Client: An arginine stands between a tryptophan and a histidine on a strand of my target, the crossover junction endodeoxyribonuclease RusA.

Target sequence: METVRLELPIPPLVNHYWRHITIKGTPRTLISARGRDFRKNVMQIVGDEKKALKIDSRVKVNVVVCPPDRRKRDIDGYLKALLDSLTHAGVWLDDEQVDSIYITRGEVVKGGKAVVEILPMEV

Starting minibinder: QQEYFDKVMTRLFHRLFREFYRAFERFKRANPGLSEKELDAIFERSLMRFVDDFDEMEERMEELMQ

The two are predicted to dock like this:
């Protein structure tokens, strides 16, 4: 496969992407409004750039997250929303295919962004 | 400061969800003529609205704390 590069809006942090409830002891996970908006935006970008590739091989993912301001945020907090939304957009079949993730905090950028690179896992 | 805000909002979410669920149970008892399918549809729509309203409130409160 060729390297896939995407520039996305900054993902919501994981605690703003999912809501977890329990009904009579049965857990249920709901996607938040922010999560639905992010999925929609990612799907639009992936579709416009024709990158719904349904990759079925093992992959490595490199991420540069450029936050919108200098507030302290845990860098790994972006990953759940990011990986889930790429799966939902059809970039790959299942995010279980991701064997390696490299994530770096970039410069502060107004509005924030995430630059994503998907490569074959070299084994 | 952000971590404390998130903890408080999570606690508030669960507290409000309990009240939402109790209100739905009262609605269900008051409407024995509704089918299980109708009740499920009402619950799902109401739950999504509850989550969306909470998310909007959280965003506004977060802005005020910044």
């Amino acid at each position: 496969m060729e390297t896939v590069r995407l520039e996305l809006p900054i993902p919501p942090l994981v605690n703003h992407y999912w809501r977890h409830i329990t009904i009579k002891g049965t857990p249920r996970t709901l996607i938040s409004a922010r999560g639905r908006d992010f999925r929609k935006n990612v799907m639009q970008i992936v579709g416009d750039e024709k990158k719904a590739l349904k990759i079925d091989s093992r992959v490595k993912v490199n991420v540069v997250v450029c936050p919108p301001d200098r507030r302290k945020r845990d860098i790994d907090g972006y990953l759940k929303a990011l990986l889930d939304s790429l799966t939902h957009a059809g970039v790959w079949l299942d995010d279980e295919q991701v064997d390696s993730i490299y994530i770096t905090r970039g410069e502060v950028v107004k509005g924030g962004k995430a630059v994503v690179e998907i490569l074959p896992m070299e084994v | 400061q952000q971590e404390y805000f998130d903890k408080v909002m999570t606690r508030l979410f669960h507290r409000l969800f309990r009240e939402f669920y109790r209100a739905f149970e009262r609605f269900k008892r008051a409407n024995p003529g509704l089918s299980e399918k109708e009740l499920d549809a009402i619950f799902e729509r109401s739950l999504m609205r509850f989550v969306d309203d909470f998310d909007e409130m959280e965003e506004r409160m977060e802005e005020l704390m910044q």

Consultant: All structures and binding outcomes here are computed, not measured. The starting binder has no reliably predicted placement on RusA.

Client: Does isoleucine in place of the binder's Val51 reduce binding?

Consultant: No, predicted binding holds. Ile51, on the second helix, lies against the target's Arg19 and Leu30, but brings no clear benefit. The start remains the working design.

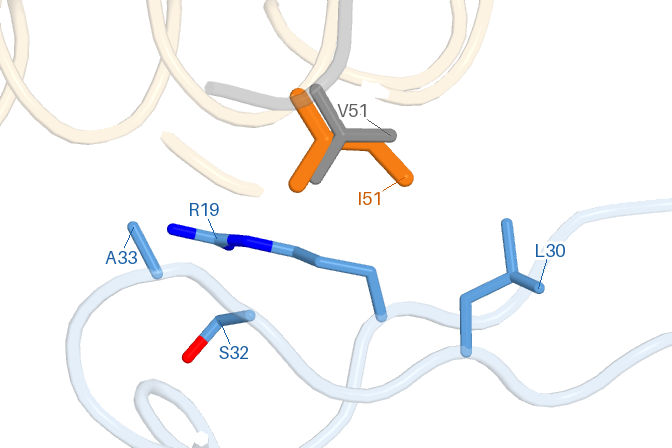
Isoleucine in place of Val51 near the target's Arg19 and Leu30, with the old side chain gray, the new orange and target residues blue. The close-ups each come from a single predicted structure, whose polar contacts are dashed; the text goes by what most predictions agree on, which may be fewer bonds.

Client: Would glutamate in place of Asp6, with isoleucine in place of Leu47, bind weaker or stronger?

Consultant: Probably neither; the predictions are roughly equal. These conservative substitutions, one per helix, leave the binder's placement uncertain, and neither is kept.

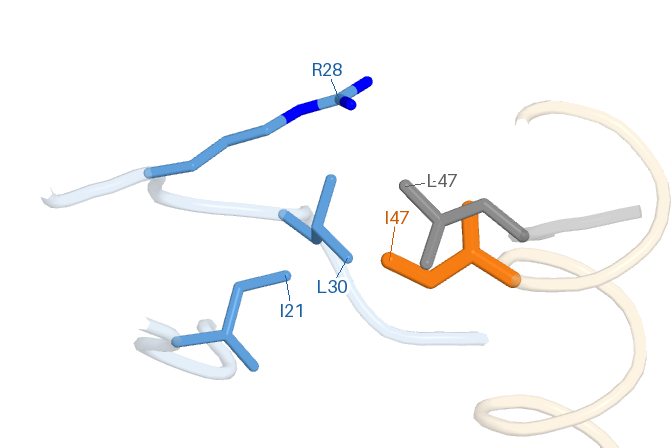
Isoleucine in place of Leu47, with the target's Ile21, Arg28 and Leu30.

Client: Say whether glutamine in place of His14, with histidine in place of Val51, raises binding.

Consultant: It does, in the prediction. Gln14, on the first helix, hydrogen-bonds to the backbone of the target's His20, while His51 rests against its Arg19, Leu30 and Ser32. Either could be responsible, and both enter the working design.

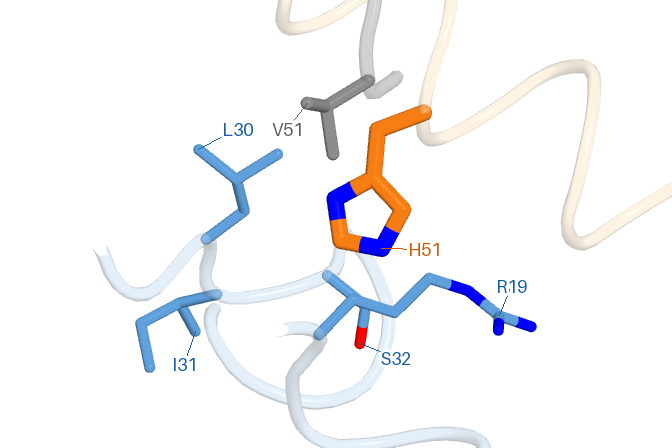
Histidine in place of Val51, with the target's Arg19, Leu30, Ile31 and Ser32.

Client: Should tryptophan in place of Phe54 be avoided?

Consultant: Yes, predicted binding drops sharply. Phe54 lies against the target's Arg19, and with tryptophan the binder has no dependable placement. The larger ring may not fit.

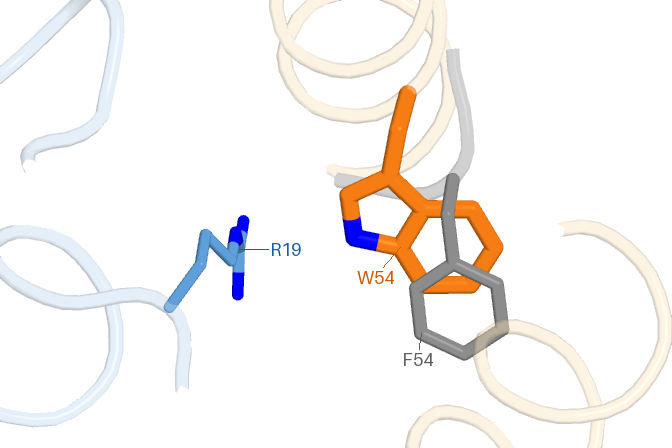
Tryptophan in place of Phe54, beside the target's Arg19.

Client: Does valine in place of Asp55, with methionine in place of Glu59, reduce binding?

Consultant: No, it greatly increases predicted binding. The two acids give up salt bridges to the target's Arg19 and Arg34, respectively. Val55 instead touches its His16 and Ser32, and Met59 its His16 and Arg34. The binder's Glu56 now pairs with Arg34, though Gln14 loses its hydrogen bond. Covering His16 with nonpolar side chains plausibly helps. Both substitutions are kept.

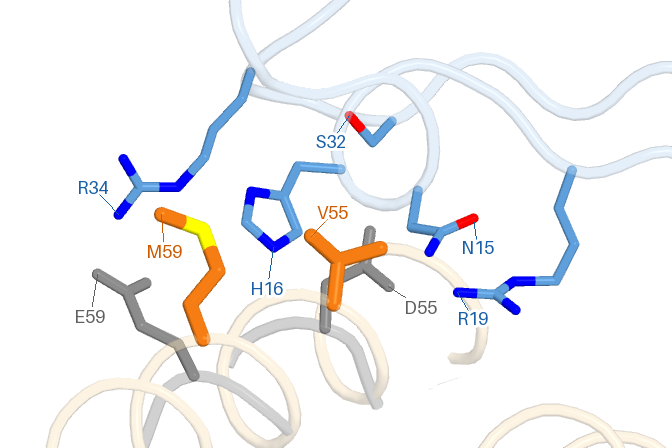
Valine in place of Asp55 and methionine in place of Glu59, near the target's His16, Arg19, Ser32 and Arg34.

Client: Would glutamate in place of Thr10 bind weaker than the working design, or stronger?

Consultant: Stronger, the prediction says. Thr10 has no lasting contact, whereas the longer, negatively charged Glu10 forms a salt bridge with the target's Arg19. The binder's Gln14 also regains its hydrogen bond, and Leu47 meets the target's Ile21. Glu10 is carried forward.

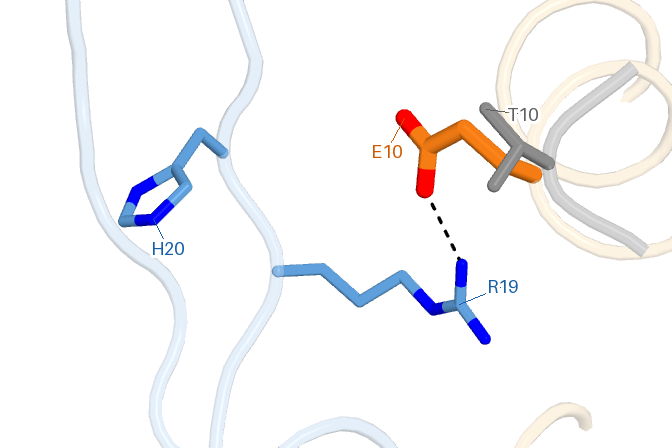
Glutamate in place of Thr10, with the target's Arg19 and His20.

Client: Say whether leucine in place of Phe54 raises binding.

Consultant: It doesn't; it lowers predicted binding. Phe54 now only grazes the target's Arg19, and leucine has no consistent target contact. Elsewhere contacts shift, with the binder's Phe13 and Leu47 leaving the target's Ile21. Since larger and smaller replacements both suffer, phenylalanine may hold the helices in position.

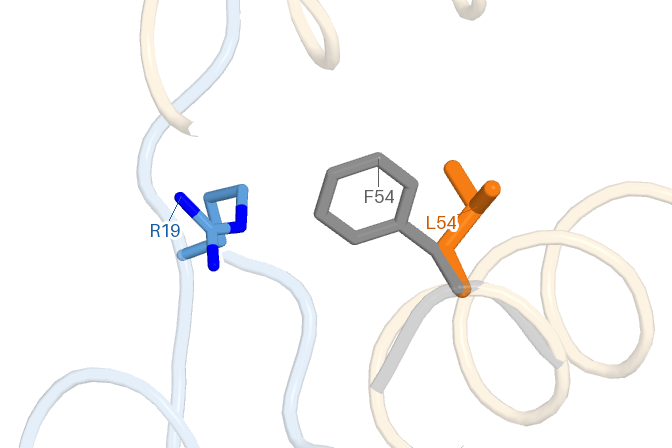
Leucine in place of Phe54, near the target's Arg19.

Client: Should asparagine in place of Glu56, with methionine in place of Glu58, be avoided?

Consultant: Yes, modelled binding falls steeply, and the placement becomes uncertain. Glu56 pairs with the target's Arg34 and Glu58 with its Arg19. Neutral replacements cannot form those salt bridges, though either loss could dominate.

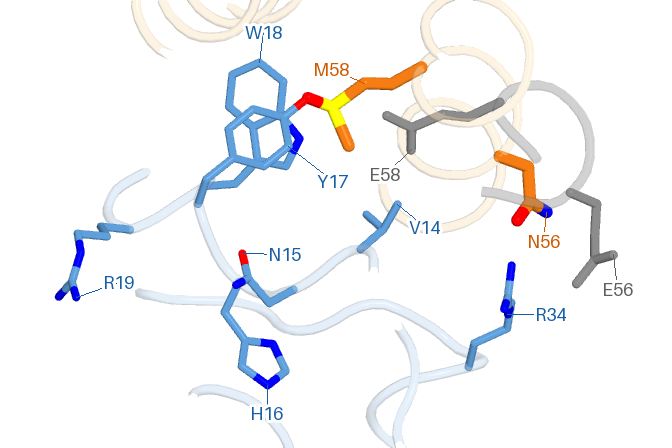
Asparagine in place of Glu56 and methionine in place of Glu58, with target residues including Arg19 and Arg34.

Client: Does phenylalanine in place of Tyr21, with arginine in place of Glu58, reduce binding?

Consultant: Yes, predicted binding is far lower, with no reliable placement. Tyr21, which rests on the target's Ile23, loses just a hydroxyl. Putting a positive charge where Glu58 pairs with the target's Arg19 seems the likelier cause, but it is not isolated.

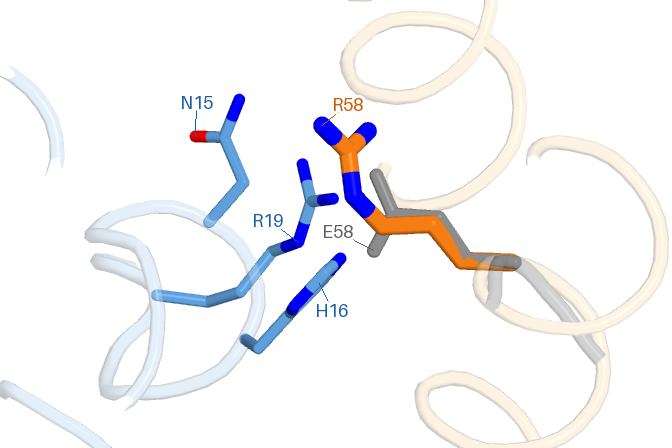
Arginine in place of Glu58, laid onto the working design's pose, near the target's Asn15, His16 and Arg19.

Client: Would leucine in place of Glu44, with proline in place of Glu63, bind weaker or stronger?

Consultant: Much weaker, most likely, going by the prediction. Leu44 only brushes the target's Arg28, where glutamate forms a salt bridge. Position 63 skims the target's Arg71 either way, but proline may distort the helix end, and the binder's Glu62 no longer lies against the target's His16.

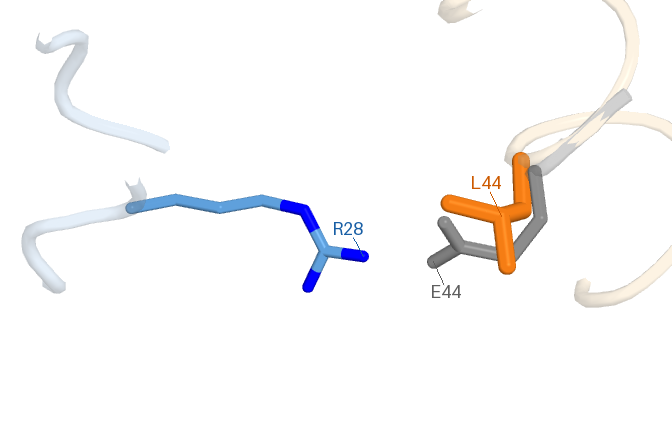
Leucine in place of Glu44, beside the target's Arg28.

Client: Say whether leucine in place of Met59 raises binding.

Consultant: It doesn't; predicted binding is flat. Leucine covers the same target residues, His16 and Arg34, suggesting that nonpolar bulk matters more than exact shape. Met59 stays.

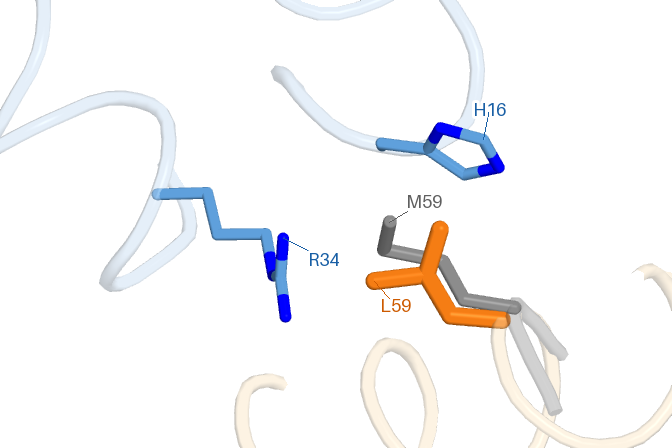
Leucine in place of Met59, with the target's His16 and Arg34.

Client: Should proline in place of Glu10, with threonine in place of Glu62, be avoided?

Consultant: Yes, a large drop is predicted. Glu10's salt bridge to the target's Arg19 disappears, as does Glu62's hydrogen bond to its His16. Neither replacement keeps a target contact. Proline may also disturb the first helix, where Asp6 and Gln14 lose their hydrogen bonds to the target.

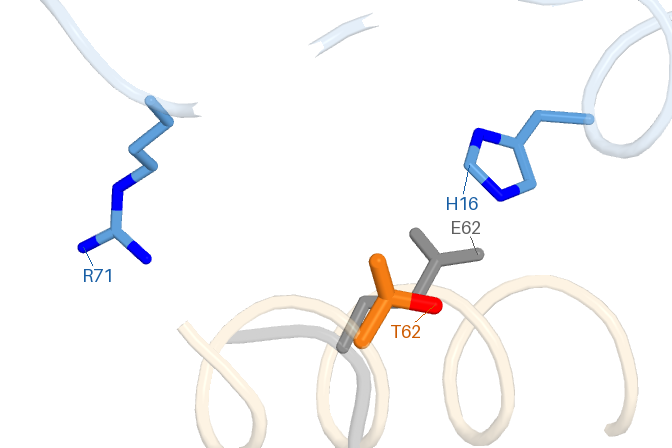
Threonine in place of Glu62, with the target's His16 and Arg71.

Client: Does tyrosine in place of Phe17 reduce binding?

Consultant: No, modelled binding holds. Phe17 lies on the target's Ile21 and Ile23. Tyrosine keeps the first and trades the second for a hydrogen bond to the target's Thr22 backbone, apparently an even exchange. Phe17 remains.

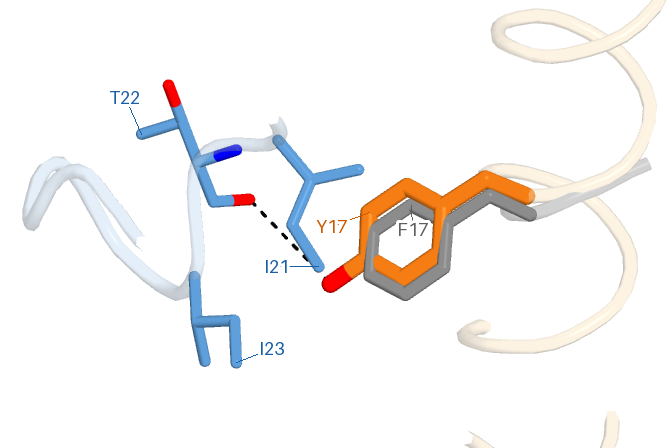
Tyrosine in place of Phe17, with the target's Ile21, Thr22 and Ile23.

Client: Would leucine in place of Glu44, with tyrosine in place of Asp52, bind weaker or stronger?

Consultant: Far weaker, by prediction. The salt bridge to the target's Arg28 goes again. Asp52 pairs with the target's Arg36 and hydrogen-bonds to its Ala33 backbone, while tyrosine merely leans on Ala33. Losing either acid could explain the fall.

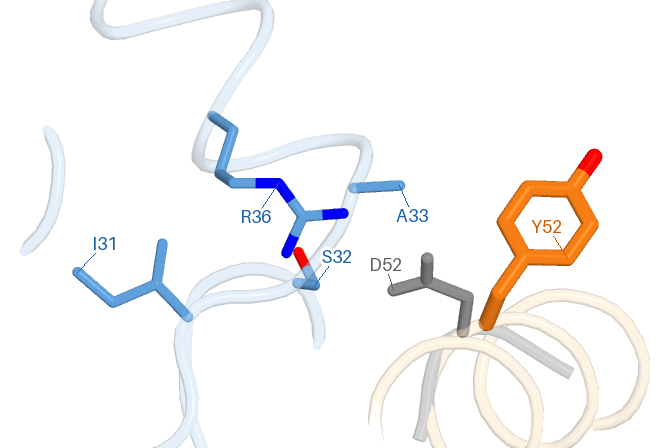
Tyrosine in place of Asp52, with the target's Ser32, Ala33 and Arg36.

Client: Say whether tyrosine in place of Leu47 raises binding.

Consultant: It doesn't; predicted binding plunges, and the placement becomes unreliable. Leu47 nestles against the target's Ile21 and Leu30, a nonpolar patch that may have no room for a bulky ring with a hydroxyl.

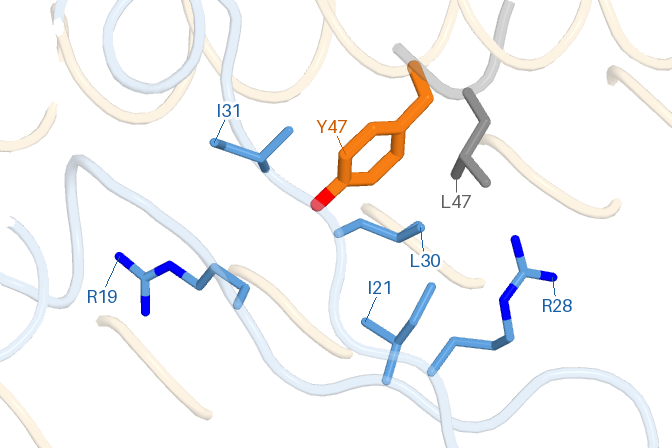
Tyrosine in place of Leu47, with target residues including Ile21, Arg28 and Leu30.

Client: Should aspartate in place of Glu63 be avoided?

Consultant: Not necessarily; it's predicted to be neutral. Aspartate turns a glancing contact with the target's Arg71 into a salt bridge, perhaps too exposed to add much. Glu63 stays.

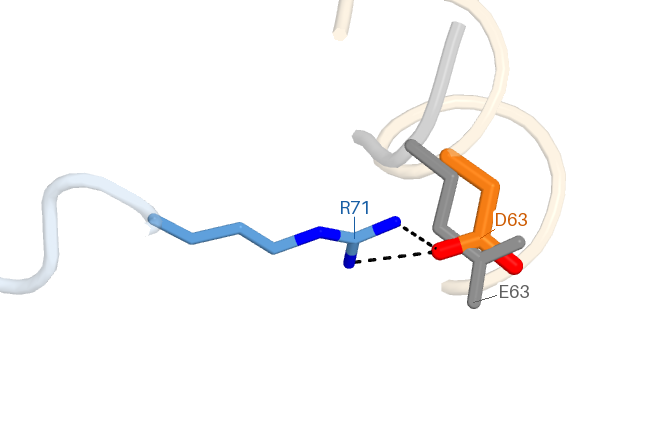
Aspartate in place of Glu63, beside the target's Arg71.

Client: Does isoleucine in place of Met59, with glutamine in place of Glu63, reduce binding?

Consultant: No, predicted binding is about level. Ile59 still covers the target's His16 and Arg34, and Gln63 settles against its Arg71. Both positions seem tolerant, and the working design is unchanged.

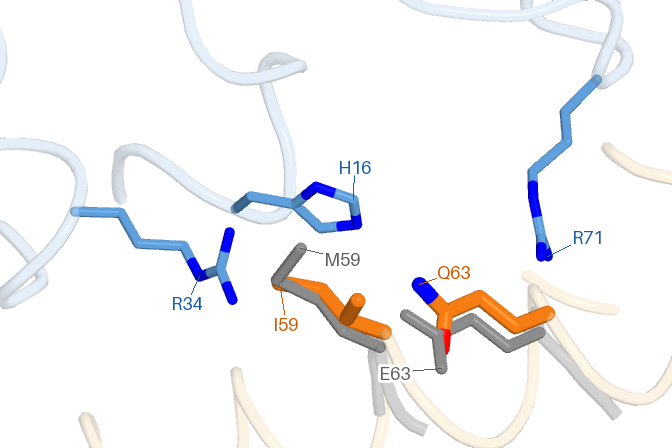
Isoleucine in place of Met59 and glutamine in place of Glu63, with the target's His16, Arg34 and Arg71.

Client: Would proline in place of Leu47, with isoleucine in place of Met48, bind weaker or stronger?

Consultant: Much weaker in the model, with no trustworthy placement. Leu47 covers the target's Ile21 and Leu30, and Met48 lies along its Arg36. Proline probably kinks the helix, although isoleucine may share the blame.

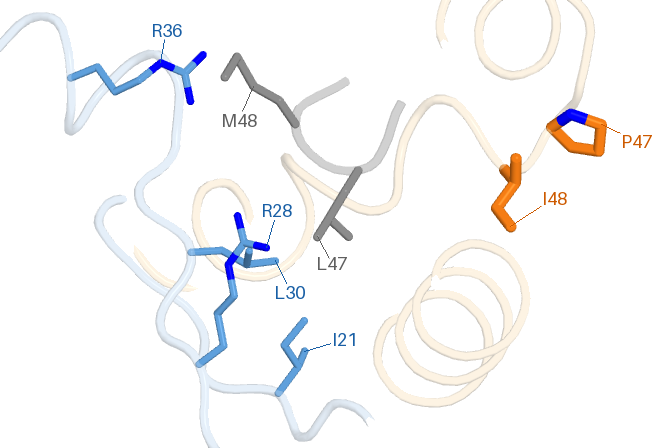
Proline in place of Leu47 and isoleucine in place of Met48, laid onto the working design's pose, near the target's Ile21, Leu30 and Arg36.

Client: Which design comes out best?

Consultant: The one carrying Glu10, Gln14, His51, Val55 and Met59. It is predicted to bind far better than the start, with a confidently modelled interface.

Its sequence: QQEYFDKVMERLFQRLFREFYRAFERFKRANPGLSEKELDAIFERSLMRFHDDFVEMEMRMEELMQ

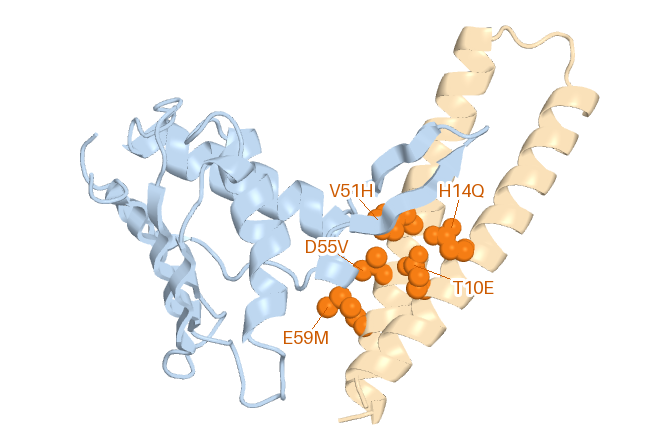
The whole complex, with the target pale blue, the binder pale orange and side chains that differ from the start as orange spheres.

Client: What does this target want from a binder?

Consultant: The predictions favor acids facing its arginines: binder Glu10 and Glu58 for Arg19, Glu44 for Arg28, Glu56 for Arg34 and Asp52 for Arg36. Only Glu10's benefit is isolated.

They also favor nonpolar cover: Leu47 on the target's Ile21 and Leu30, an aromatic ring at binder position 17, and Val55 with methionine, leucine or isoleucine at 59 over the target's His16. The binder's His51 lies against the target's strands, Gln14 and Glu62 supply hydrogen bonds, and position 54 prefers phenylalanine.

They argue against larger rings at 47 or 54, prolines within the helices, and removing or reversing those paired negative charges.